Mutations in an antibody Fv against a Nocardia DUF1918 domain-containing protein

The starting design was an antibody Fv that sat with its heavy CDR-H2 and light CDR-L3 loops against a DUF1918 domain-containing protein from Nocardia.

Target sequence, possibly one domain of the protein: MSEFYVDEIFPVSFRPTPFLVGRAIGDFVIGQHVELRKRDGASYQGVLESVDFHKSPSGQYSFVFSEGVSLRAEPGDVIYSIPADNGVGK

Starting design: VH: EVQLVESGAEVKKPGSSVKVSCKASGDTFSDLDISWVRQAPGQGLEWMGGILGNNVVRNYAQKFQGRVTITADESTSTAYMELSSLRSEDTAVYYCARLELLEIDGGGYGAALDVWGQGTTVTVSS VL: QSALTQPASVSGSLGQSVTISCTGSSSDIDAGGFFSWYQQHPGKAPNLMIYDTNRASGVSNRFSGSKSGNTASLTISGLQAEDEADYYCSSAPSMLNWVFGGGTKLTVL

This is the structural model for those sequences.
């Protein structure tokens, strides 16, 4: 299970959704399903849509998530990976 | 200064898999930011996928989705590309290339594939 | 992948200038992503020549790049025999999404 710790929200006037700048633990694949879990118990599902520049010295990445997640995320939130649906085991 | 050295040429049968390695040397940074690009005989360059921050995030071109897996081993500074269910049209030279941020005039950043491996020839034939 | 269109071939004589074009959408070329040019000699890996409109480290000032709207141009002045190679443009709307043009073979006469 992978986790993305949101450090900053960086709105861009020509995009419908902001860049989320943060720290990643584990790995991610573009197109992966994710879940934002808020401290009040609410959760929102979405998709990791793209990655922008990363800053190696700071260890941060700029991720773009789908609207359901990106418009609700705040600094201090954690976004979790959701296993692929083809993970239905036999 | 930074060099990417790929594994040797391979001859494969249809339906099998190939795993090409790409070892970075001369690099004092721990992170591997690597793209894989192939070139069939007499043809142009075709992006297959890439990986950032060793294993942090990866993406694949839609044409290769489901057949390609890109990984990195930080302890050996080596990236890998594995292509499965090989067919004759997968015969090509496979390059790894380092993705790098580069300062542009005026203070912003560009990005490009600034260092390339020597290429790995994969031949798929019966 | 998005299409980047290059002429299949161009030619020029020693000492002359040539320009290689790369046509796409304005988002491929002028805004919103990353753009670059690569040189490839026969049997060799590509070399980065231009990123955006800047020359890569070690690239001769005979090579220059420009971009406007839907078209990028690579201009090579004072053509030399070793400039005979294939040239590729590339656009990347994000760090992990790259597209190459079809390539242009430059012949030095």
């Amino acid at each position: 299970m992978s986790e993305f710790y949101v450090d900053e929200i960086f709105p861009v006037s020509f995009r419908p959704t902001p860049f989320l700048v943060g720290r990643a633990i584990g790995d991610f694949v573009i197109g992966q399903h994710v879940e934002l879990r808020k401290r009040d118990g609410a959760s929102y599902q979405g998709v990791l849509e793209s990655v922008d520049f990363h800053k190696s010295p700071s260890g941060q990445y700029s991720f773009v998530f789908s609207e359901g997640v990106s418009l609700r995320a705040e600094p201090g939130d954690v976004i979790y990976s959701i296993p692929a649906d083809n993970g239905v085991g036999k | 200064e930074v060099q990417l050295v790929e594994s040797g040429a391979e001859v494969k049968k249809p339906g099998s898999s190939v795993k090409v390695s790409c070892k970075a040397s001369g690099d004092t940074f721990s992170d591997l930011d690597i793209s894989w690009v192939r070139q069939a005989p007499g043809q142009g360059l075709e992006w297959m996928g890439g990986i950032l921050g060793n294993n942090v995030v990866r993406n694949y071109a839609q044409k290769f989705q489901g057949r390609v897996t890109i990984t990195a081993d930080e302890s050996t500074s080596t990236a890998y590309m594995e292509l499965s269910s090989l067919r004759s049209e997968d015969t090509a030279v496979y390059y790894c290339a380092r993705l790098e941020l580069l300062e542009i005039d005026g203070g912003g950043y560009g990005a490009a594939l600034d260092v390339w491996g020597q290429g790995t020839t994969v031949t798929v034939s019966s | 992948q998005s299409a980047l269109t290059q002429p299949a071939s161009v030619s020029g004589s020693l000492g002359q200038s040539v320009t290689i074009s790369c046509t796409g959408s304005s988002s491929d070329i002028d805004a919103g992503g990353f753009f670059s040019w690569y040189q490839q000699h026969p049997g060799k890996a590509p070399n980065l020549m231009i990123y955006d409109t800047n020359r890569a480290s070690g690239v001769s000032n005979r090579f220059s790049g420009s971009k406007s709207g839907n078209t990028a141009s690579l201009t090579i002045s004072g053509l030399q025999a070793e400039d005979e190679a294939d040239y590729y443009c590339s656009s990347a709307p994000s760090m992990l999404n790259w597209v190459f043009g079809g390539g242009t073979k430059l012949t030095v006469l």

Residues are numbered sequentially along each chain, not by an antibody scheme. Heavy Val56 and Arg58 paired backbone to backbone with the target loop bearing Phe28 and Ile30, while heavy Val57 rested among hydrophobic side chains. Light Phe34, Met95 and Leu96 covered target Val51 to Phe53. All structures and outcomes came from computational prediction, not measurement.

1. The first variant combined heavy Asp31Glu, heavy Gly110Thr and light Ile29Val. Asp31 had grazed target Tyr61; the others had no steady contact. The variant was predicted to bind more favorably than the starting design, and all three mutations were kept. Glu31 hydrogen-bonded to target His54, perhaps through its longer reach, though its contribution was not isolated.

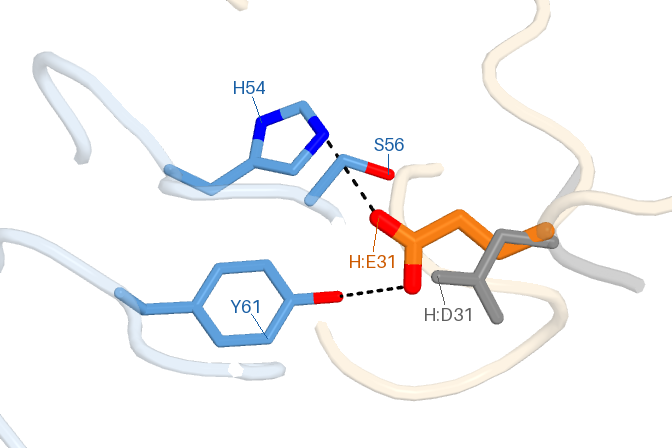
Heavy Asp31Glu, with the old side chain gray, the new one orange, and target His54, Ser56 and Tyr61 blue. The close-ups each come from a single predicted structure, whose polar contacts are dashed; the description keeps to bonds found in a majority of the models.

2. Heavy Asn55Tyr replaced a CDR-H2 residue that brushed target Asp27. The predicted outcome was a complex much less stable than with the best design so far. The variant could not be placed reliably; a bulky ring may fit poorly beside the paired backbones.

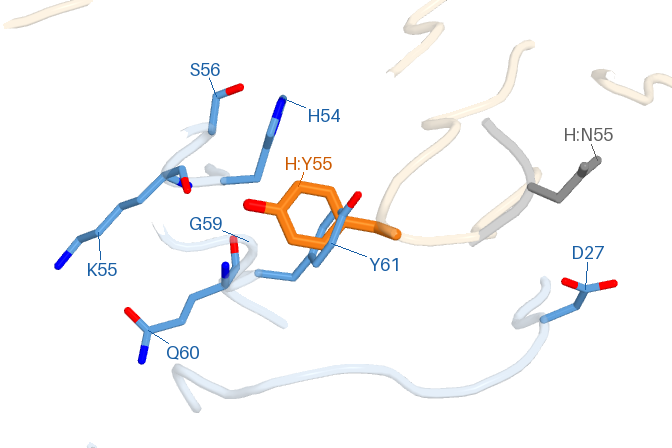
Heavy Asn55Tyr laid onto the earlier pose, with target Asp27, His54 and Tyr61.

3. Heavy Val56Arg came with heavy Ala111Tyr and light Ser94Asp. Val56 had contacted target Phe28 and Tyr61, Ala111 nothing steadily, and Ser94 target Ser50 and Val51 faintly. The computed verdict was strongly destabilizing. Arg56 preserved its position's contacts, Tyr111 engaged target Phe53 and the His54 backbone, and Asp94 pressed against Ser50 and Val51. However, heavy Val57 left target Phe28, a loss that may have outweighed these gains.

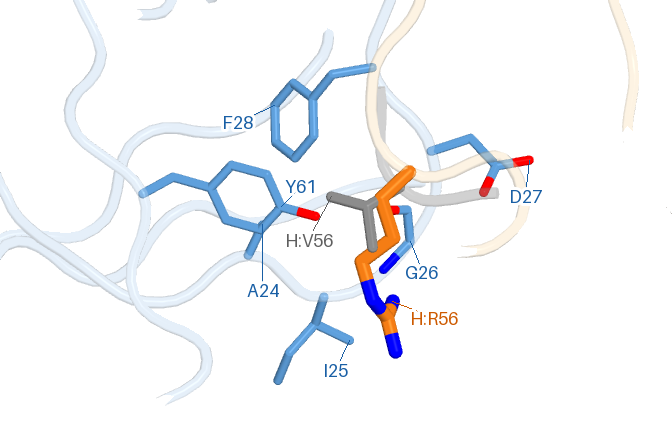
Heavy Val56Arg with target Asp27, Phe28 and Tyr61.

4. Heavy Glu31Gln and Val57Ala altered the hydrogen-bond partner of target His54 and the valine nestled against target Phe28, Ile30 and Phe63. When they were introduced, predicted binding became far looser. No dependable pose emerged. Alanine probably underfilled the hydrophobic patch, although losing the glutamate's charge could also have mattered.

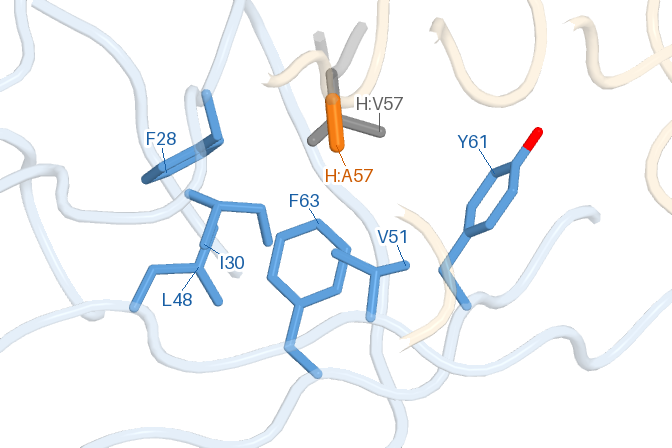
Heavy Val57Ala with target Phe28, Ile30, Val51 and Phe63.

5. Heavy Gly53Arg, heavy Val56Ile and light Phe34Tyr came together. Gly53 had skimmed target Tyr61, Val56 had met Phe28 and Tyr61, and Phe34 by now only grazed target Asp52. The modelled binding verdict was highly unfavorable. The binder's placement was uncertain, so contacts offered no explanation, though replacing glycine can strain a loop.

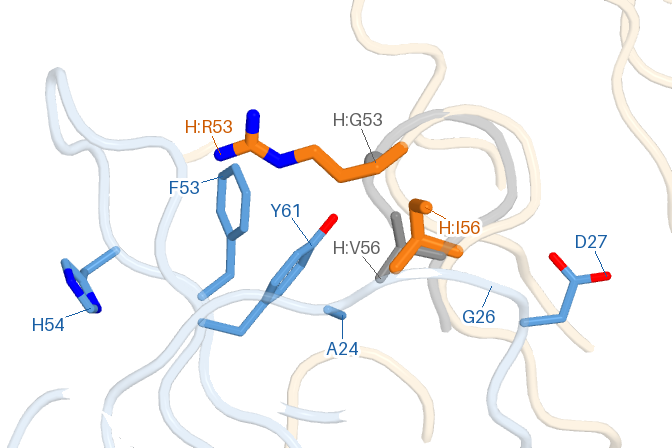
Heavy Val56Ile and Gly53Arg with target Asp27, His54 and Tyr61.

6. Heavy Asp33Asn was paired with heavy Arg58Lys. Asp33 had hydrogen-bonded to target His54, while the Arg58 side chain formed a salt bridge with target Asp27 and lay against Val29. This variant was predicted to bind far less favorably than the best design so far. Lys58 retained only the backbone pairing, Asn33 traded His54 for target Phe53, and heavy Val57 exchanged target Phe28 for Val51. These conservative mutations apparently could not reproduce the original polar geometry.

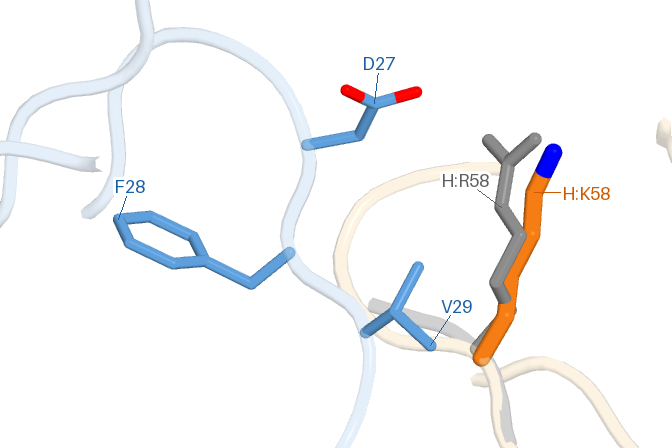
Heavy Arg58Lys with target Asp27, Phe28 and Val29.

7. Light Phe34Trp and Met95Asp changed two neighbors of target Asp52. Phe34 had brushed it, whereas Met95 leaned on it and paired with the target Val51 backbone. The mutations were predicted to destabilize the complex greatly. The pose shifted: Trp34 met target Phe53, Asp95 moved to Ser50, and the heavy chain lost its Asp33 bond to His54 and its Val57 contact with Phe28. Repulsion between Asp95 and Asp52 was one plausible cause.

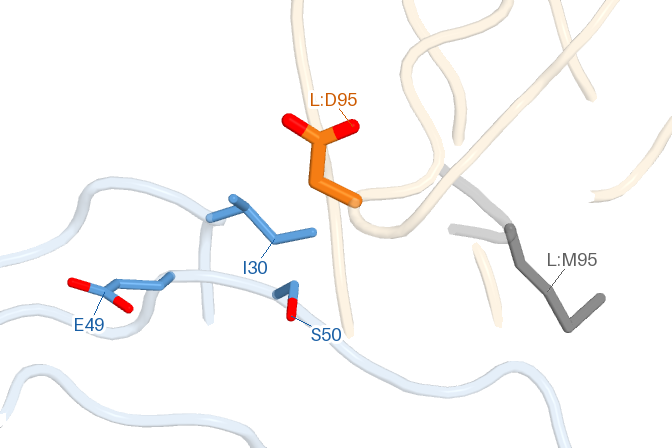
Light Met95Asp, the old binder laid onto the new pose, with target Ile30, Glu49 and Ser50.

8. Light Met95Gln alone replaced the same partner of target Val51 and Asp52. The computed verdict was destabilizing. Gln95 lost the backbone bond and only skimmed target Val51 to His54, suggesting that its polar amide settled on this stretch less well than methionine.

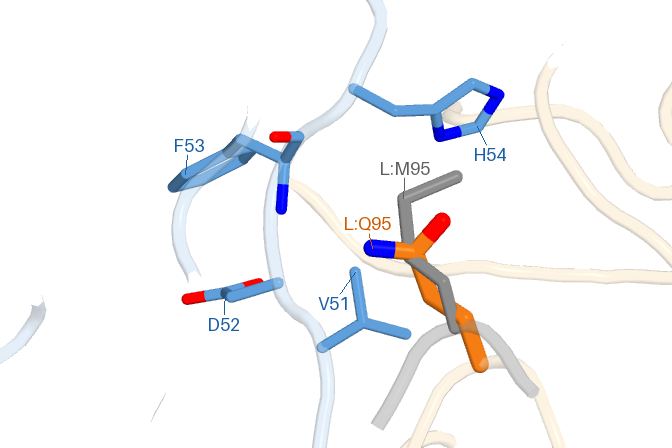
Light Met95Gln with target Val51, Asp52, Phe53 and His54.

9. Heavy Asn55Thr and Val57Tyr joined light Gly32Leu. Asn55 and Gly32 had lightly touched target Asp27 and Arg15, respectively, and Val57 had occupied the hydrophobic patch. With these mutations, much looser binding was predicted. The pose was unresolved; tyrosine may have been too large for the patch, but the other mutations could have contributed.

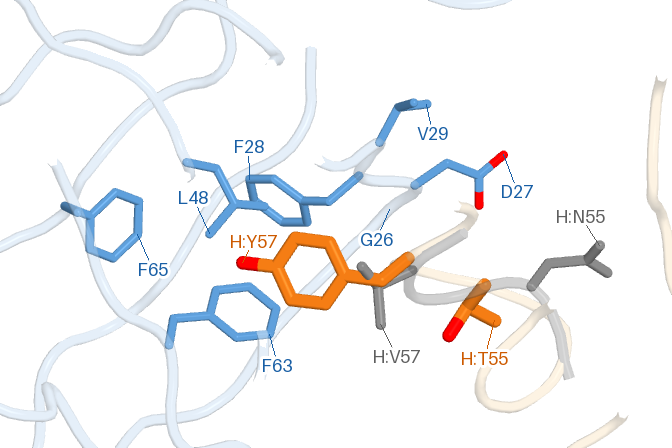
Heavy Val57Tyr and Asn55Thr laid onto the earlier pose, with target Asp27, Phe28 and Phe63.

10. Light Pro93Leu changed a CDR-L3 residue with no lasting target contact. The predicted binding verdict was favorable, and the mutation was carried forward. Leu93 only brushed target Phe53, but heavy Ala111 and light Ala92 now closed against that ring, while heavy Asp33 lost its bond to target His54. Removing proline's backbone constraint may have let the loops settle around Phe53.

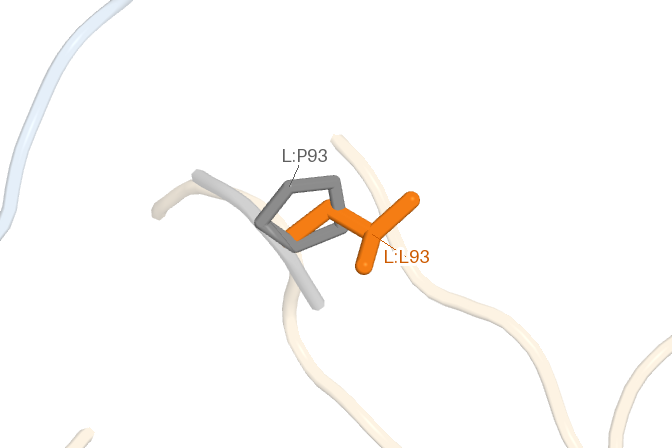
Light Pro93Leu, with no target residue near enough to be drawn.

11. Heavy Val57Lys and Asn59Phe replaced residues that both rested on target Ile30, with Val57 also meeting Phe28 and Phe63. The variant's computed binding was far less favorable than that of the best design so far. No trustworthy placement was found. Burying lysine's charge among hydrophobic side chains was a likely penalty, though not separable from the effect of Phe59.

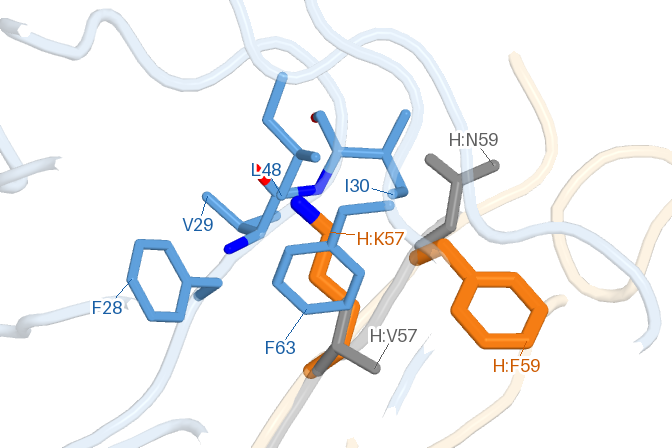
Heavy Val57Lys and Asn59Phe laid onto the earlier pose, with target Phe28, Ile30 and Phe63.

12. Light Ser94Ala, Met95Gln and Leu96Ile altered CDR-L3. Ser94 had grazed target Ser50, Val51 and Phe53, Met95 had covered Val51 to Phe53, and Leu96 had contacted Val51. The modelled outcome was a less stable complex. Gln95 bonded to the Val51 and Asp52 backbones but packed only against Phe53, Ile96 merely brushed target Ile30, and heavy Arg58 left target Val29. The added hydrogen bond seemingly did not repay the lost packing.

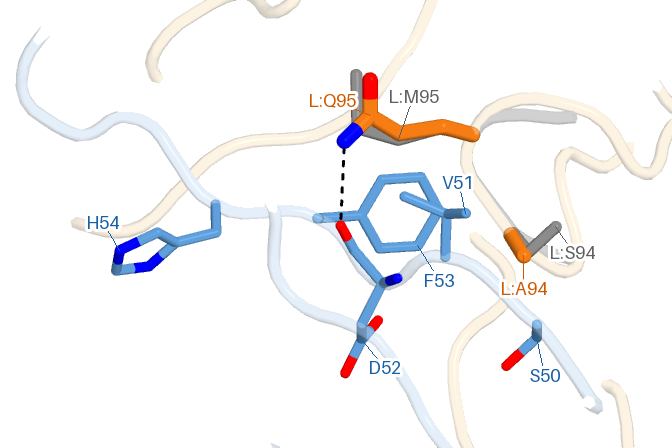
Light Met95Gln and Ser94Ala with target Ser50 through His54.

13. Light Ser94Met enlarged the serine that skirted target Ser50, Val51 and Phe53. The verdict was destabilizing for predicted binding. Met94 lay against Ser50, but heavy Ala111 and light Ala92 came off Phe53, and heavy Glu31 lost a hydrogen bond it had by then formed with target Tyr61. The extra bulk probably disturbed the fit around Phe53.

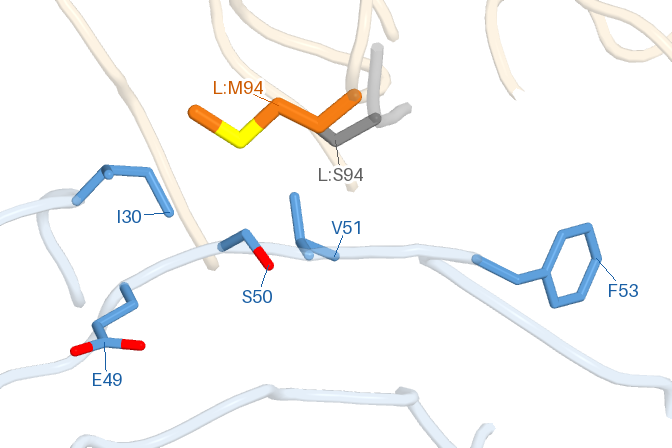
Light Ser94Met with target Ser50, Val51 and Phe53.

14. Heavy Glu31Asp and light Val29Ile restored two starting residues. Glu31 had bonded to target Tyr61, and Val29 had no regular target contact. Once they were reverted, computed binding was far looser. Asp31 formed a salt bridge with target Lys55, but heavy Ala111 and light Ala92 left target Phe53, and light Met95 lost its backbone bond to target Val51. Glu31, light Val29 or both apparently supported the wider fit.

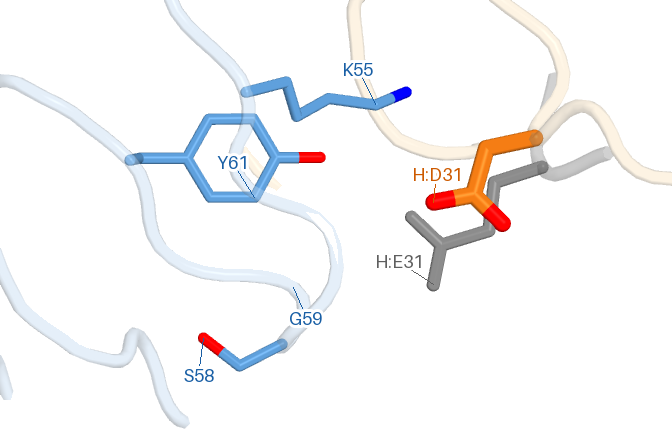
Heavy Glu31Asp with target Lys55, Ser58, Gly59 and Tyr61.

15. Light Ala92Tyr replaced one of the alanines lying against target Phe53. For this mutation, the predicted verdict was unfavorable. Tyr92 made no persistent target contact, which suggested that the space suited a methyl group better than a ring.

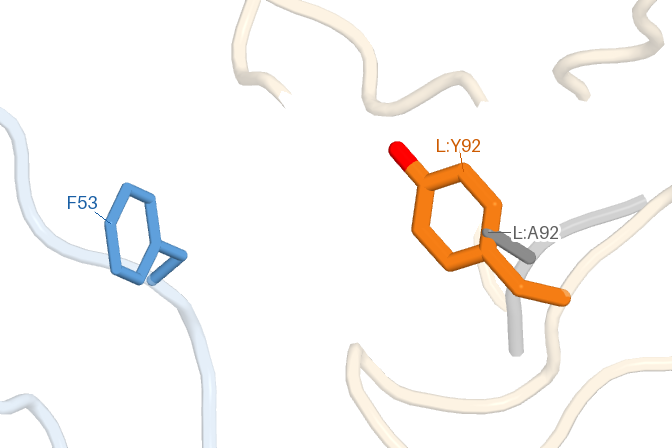
Light Ala92Tyr with target Phe53.

16. Heavy Val56Arg, now alone, changed the residue that paired with the target Phe28 backbone and leaned on Tyr61. The variant was predicted to bind about as favorably as the best design so far, and it was not kept. Arg56 retained those contacts and added packing against target Ala24 and Gly26, a bond to the Gly26 backbone and a salt bridge with Asp27. Losing heavy Glu31's bond to Tyr61 and heavy Val57's contact with Phe28 may have cancelled these gains. The result pointed toward the companion mutations in variant 3, although the background differed.

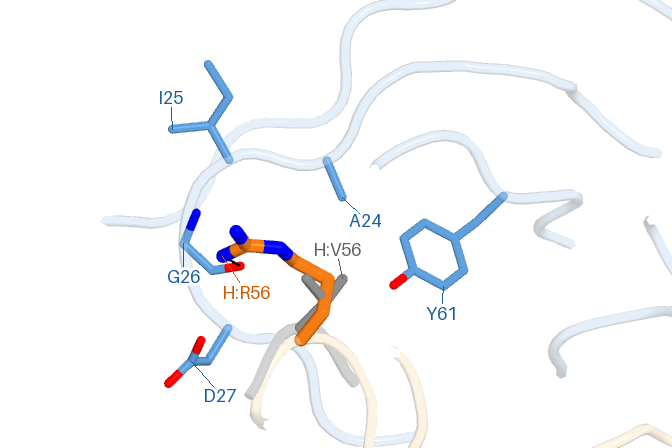
Heavy Val56Arg with target Ala24, Gly26, Asp27 and Tyr61.

17. Heavy Leu52Met and Ala111Met accompanied light Ser94Tyr. Leu52 had rested on target Val51 and Ala111 on Phe53, while Ser94 grazed both and Ser50. The predicted outcome was a greatly destabilized complex. The methionines kept those contacts, Met52 added target Tyr61, and Tyr94 bonded to target Arg15 and lay on Ser50. Yet heavy Val57 lost target Phe63, light Ala92 lost Phe53, and light Met95 lost its backbone bond, possibly through crowding.

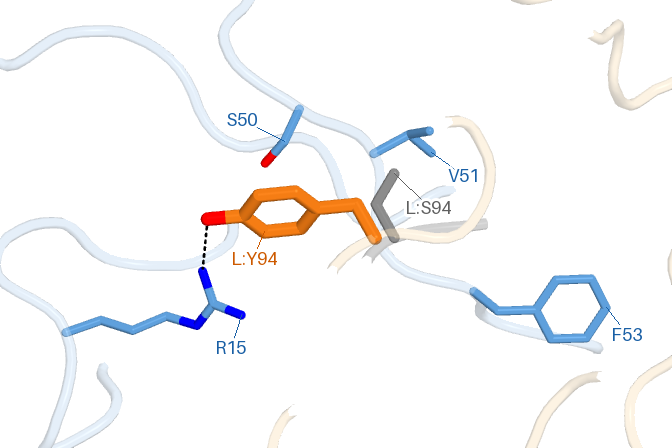
Light Ser94Tyr with target Arg15, Ser50, Val51 and Phe53.

18. Light Asp30Gly came with light Met95Arg. Asp30 had no steady contact, while Met95 paired with the target Val51 backbone and covered Val51 to Phe53. The computed verdict was stabilizing, and both mutations were kept. Arg95 preserved all of methionine's contacts. Light Ala31 reached target Phe14, heavy Leu52 reached Tyr61, and heavy Val57 gained Val51 as light Leu96 lost it. Arginine's long chain and positive charge may have suited target Asp52, though no salt bridge appeared, and Gly30 may have freed CDR-L1; neither effect was isolated.

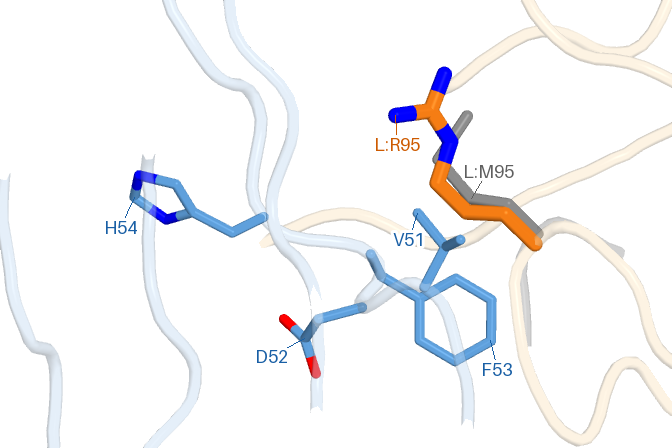
Light Met95Arg with target Val51, Asp52, Phe53 and His54.

Variant 18 was the best overall, carrying heavy Asp31Glu and Gly110Thr with light Ile29Val, Asp30Gly, Pro93Leu and Met95Arg. Its interface was modelled confidently, and its predicted binding was far better than that of the starting design.

Final design: VH: EVQLVESGAEVKKPGSSVKVSCKASGDTFSELDISWVRQAPGQGLEWMGGILGNNVVRNYAQKFQGRVTITADESTSTAYMELSSLRSEDTAVYYCARLELLEIDGGGYTAALDVWGQGTTVTVSS VL: QSALTQPASVSGSLGQSVTISCTGSSSDVGAGGFFSWYQQHPGKAPNLMIYDTNRASGVSNRFSGSKSGNTASLTISGLQAEDEADYYCSSALSRLNWVFGGGTKLTVL

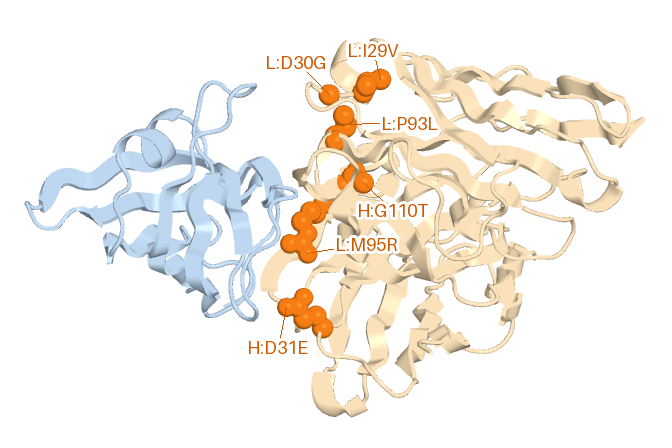
The whole final complex, with the target pale blue, the binder pale orange and side chains differing from the start as orange spheres.

The predictions favored an interface built on two regions. In the first, heavy positions 56 and 58 paired with the target backbone at Phe28 and Ile30, Arg58 bridged to target Asp27, and Val57 supplied a compact hydrophobic side chain. Position 56 tolerated valine or arginine, whereas every variant changing 57 or 58 fared far worse, always alongside other mutations.

Around target Val51 to Phe53, the predictions favored a long side chain at light 95, methionine or arginine, that preserved both packing and backbone pairing. They also favored small residues at light 92, light 94 and heavy 111, and leucine over proline at light 93, supported by heavy Glu31 and light Val29 as a pair. They argued against tyrosine at heavy 55, glutamine or aspartate at light 95, added bulk around target Phe53, and new contacts gained at the expense of either region.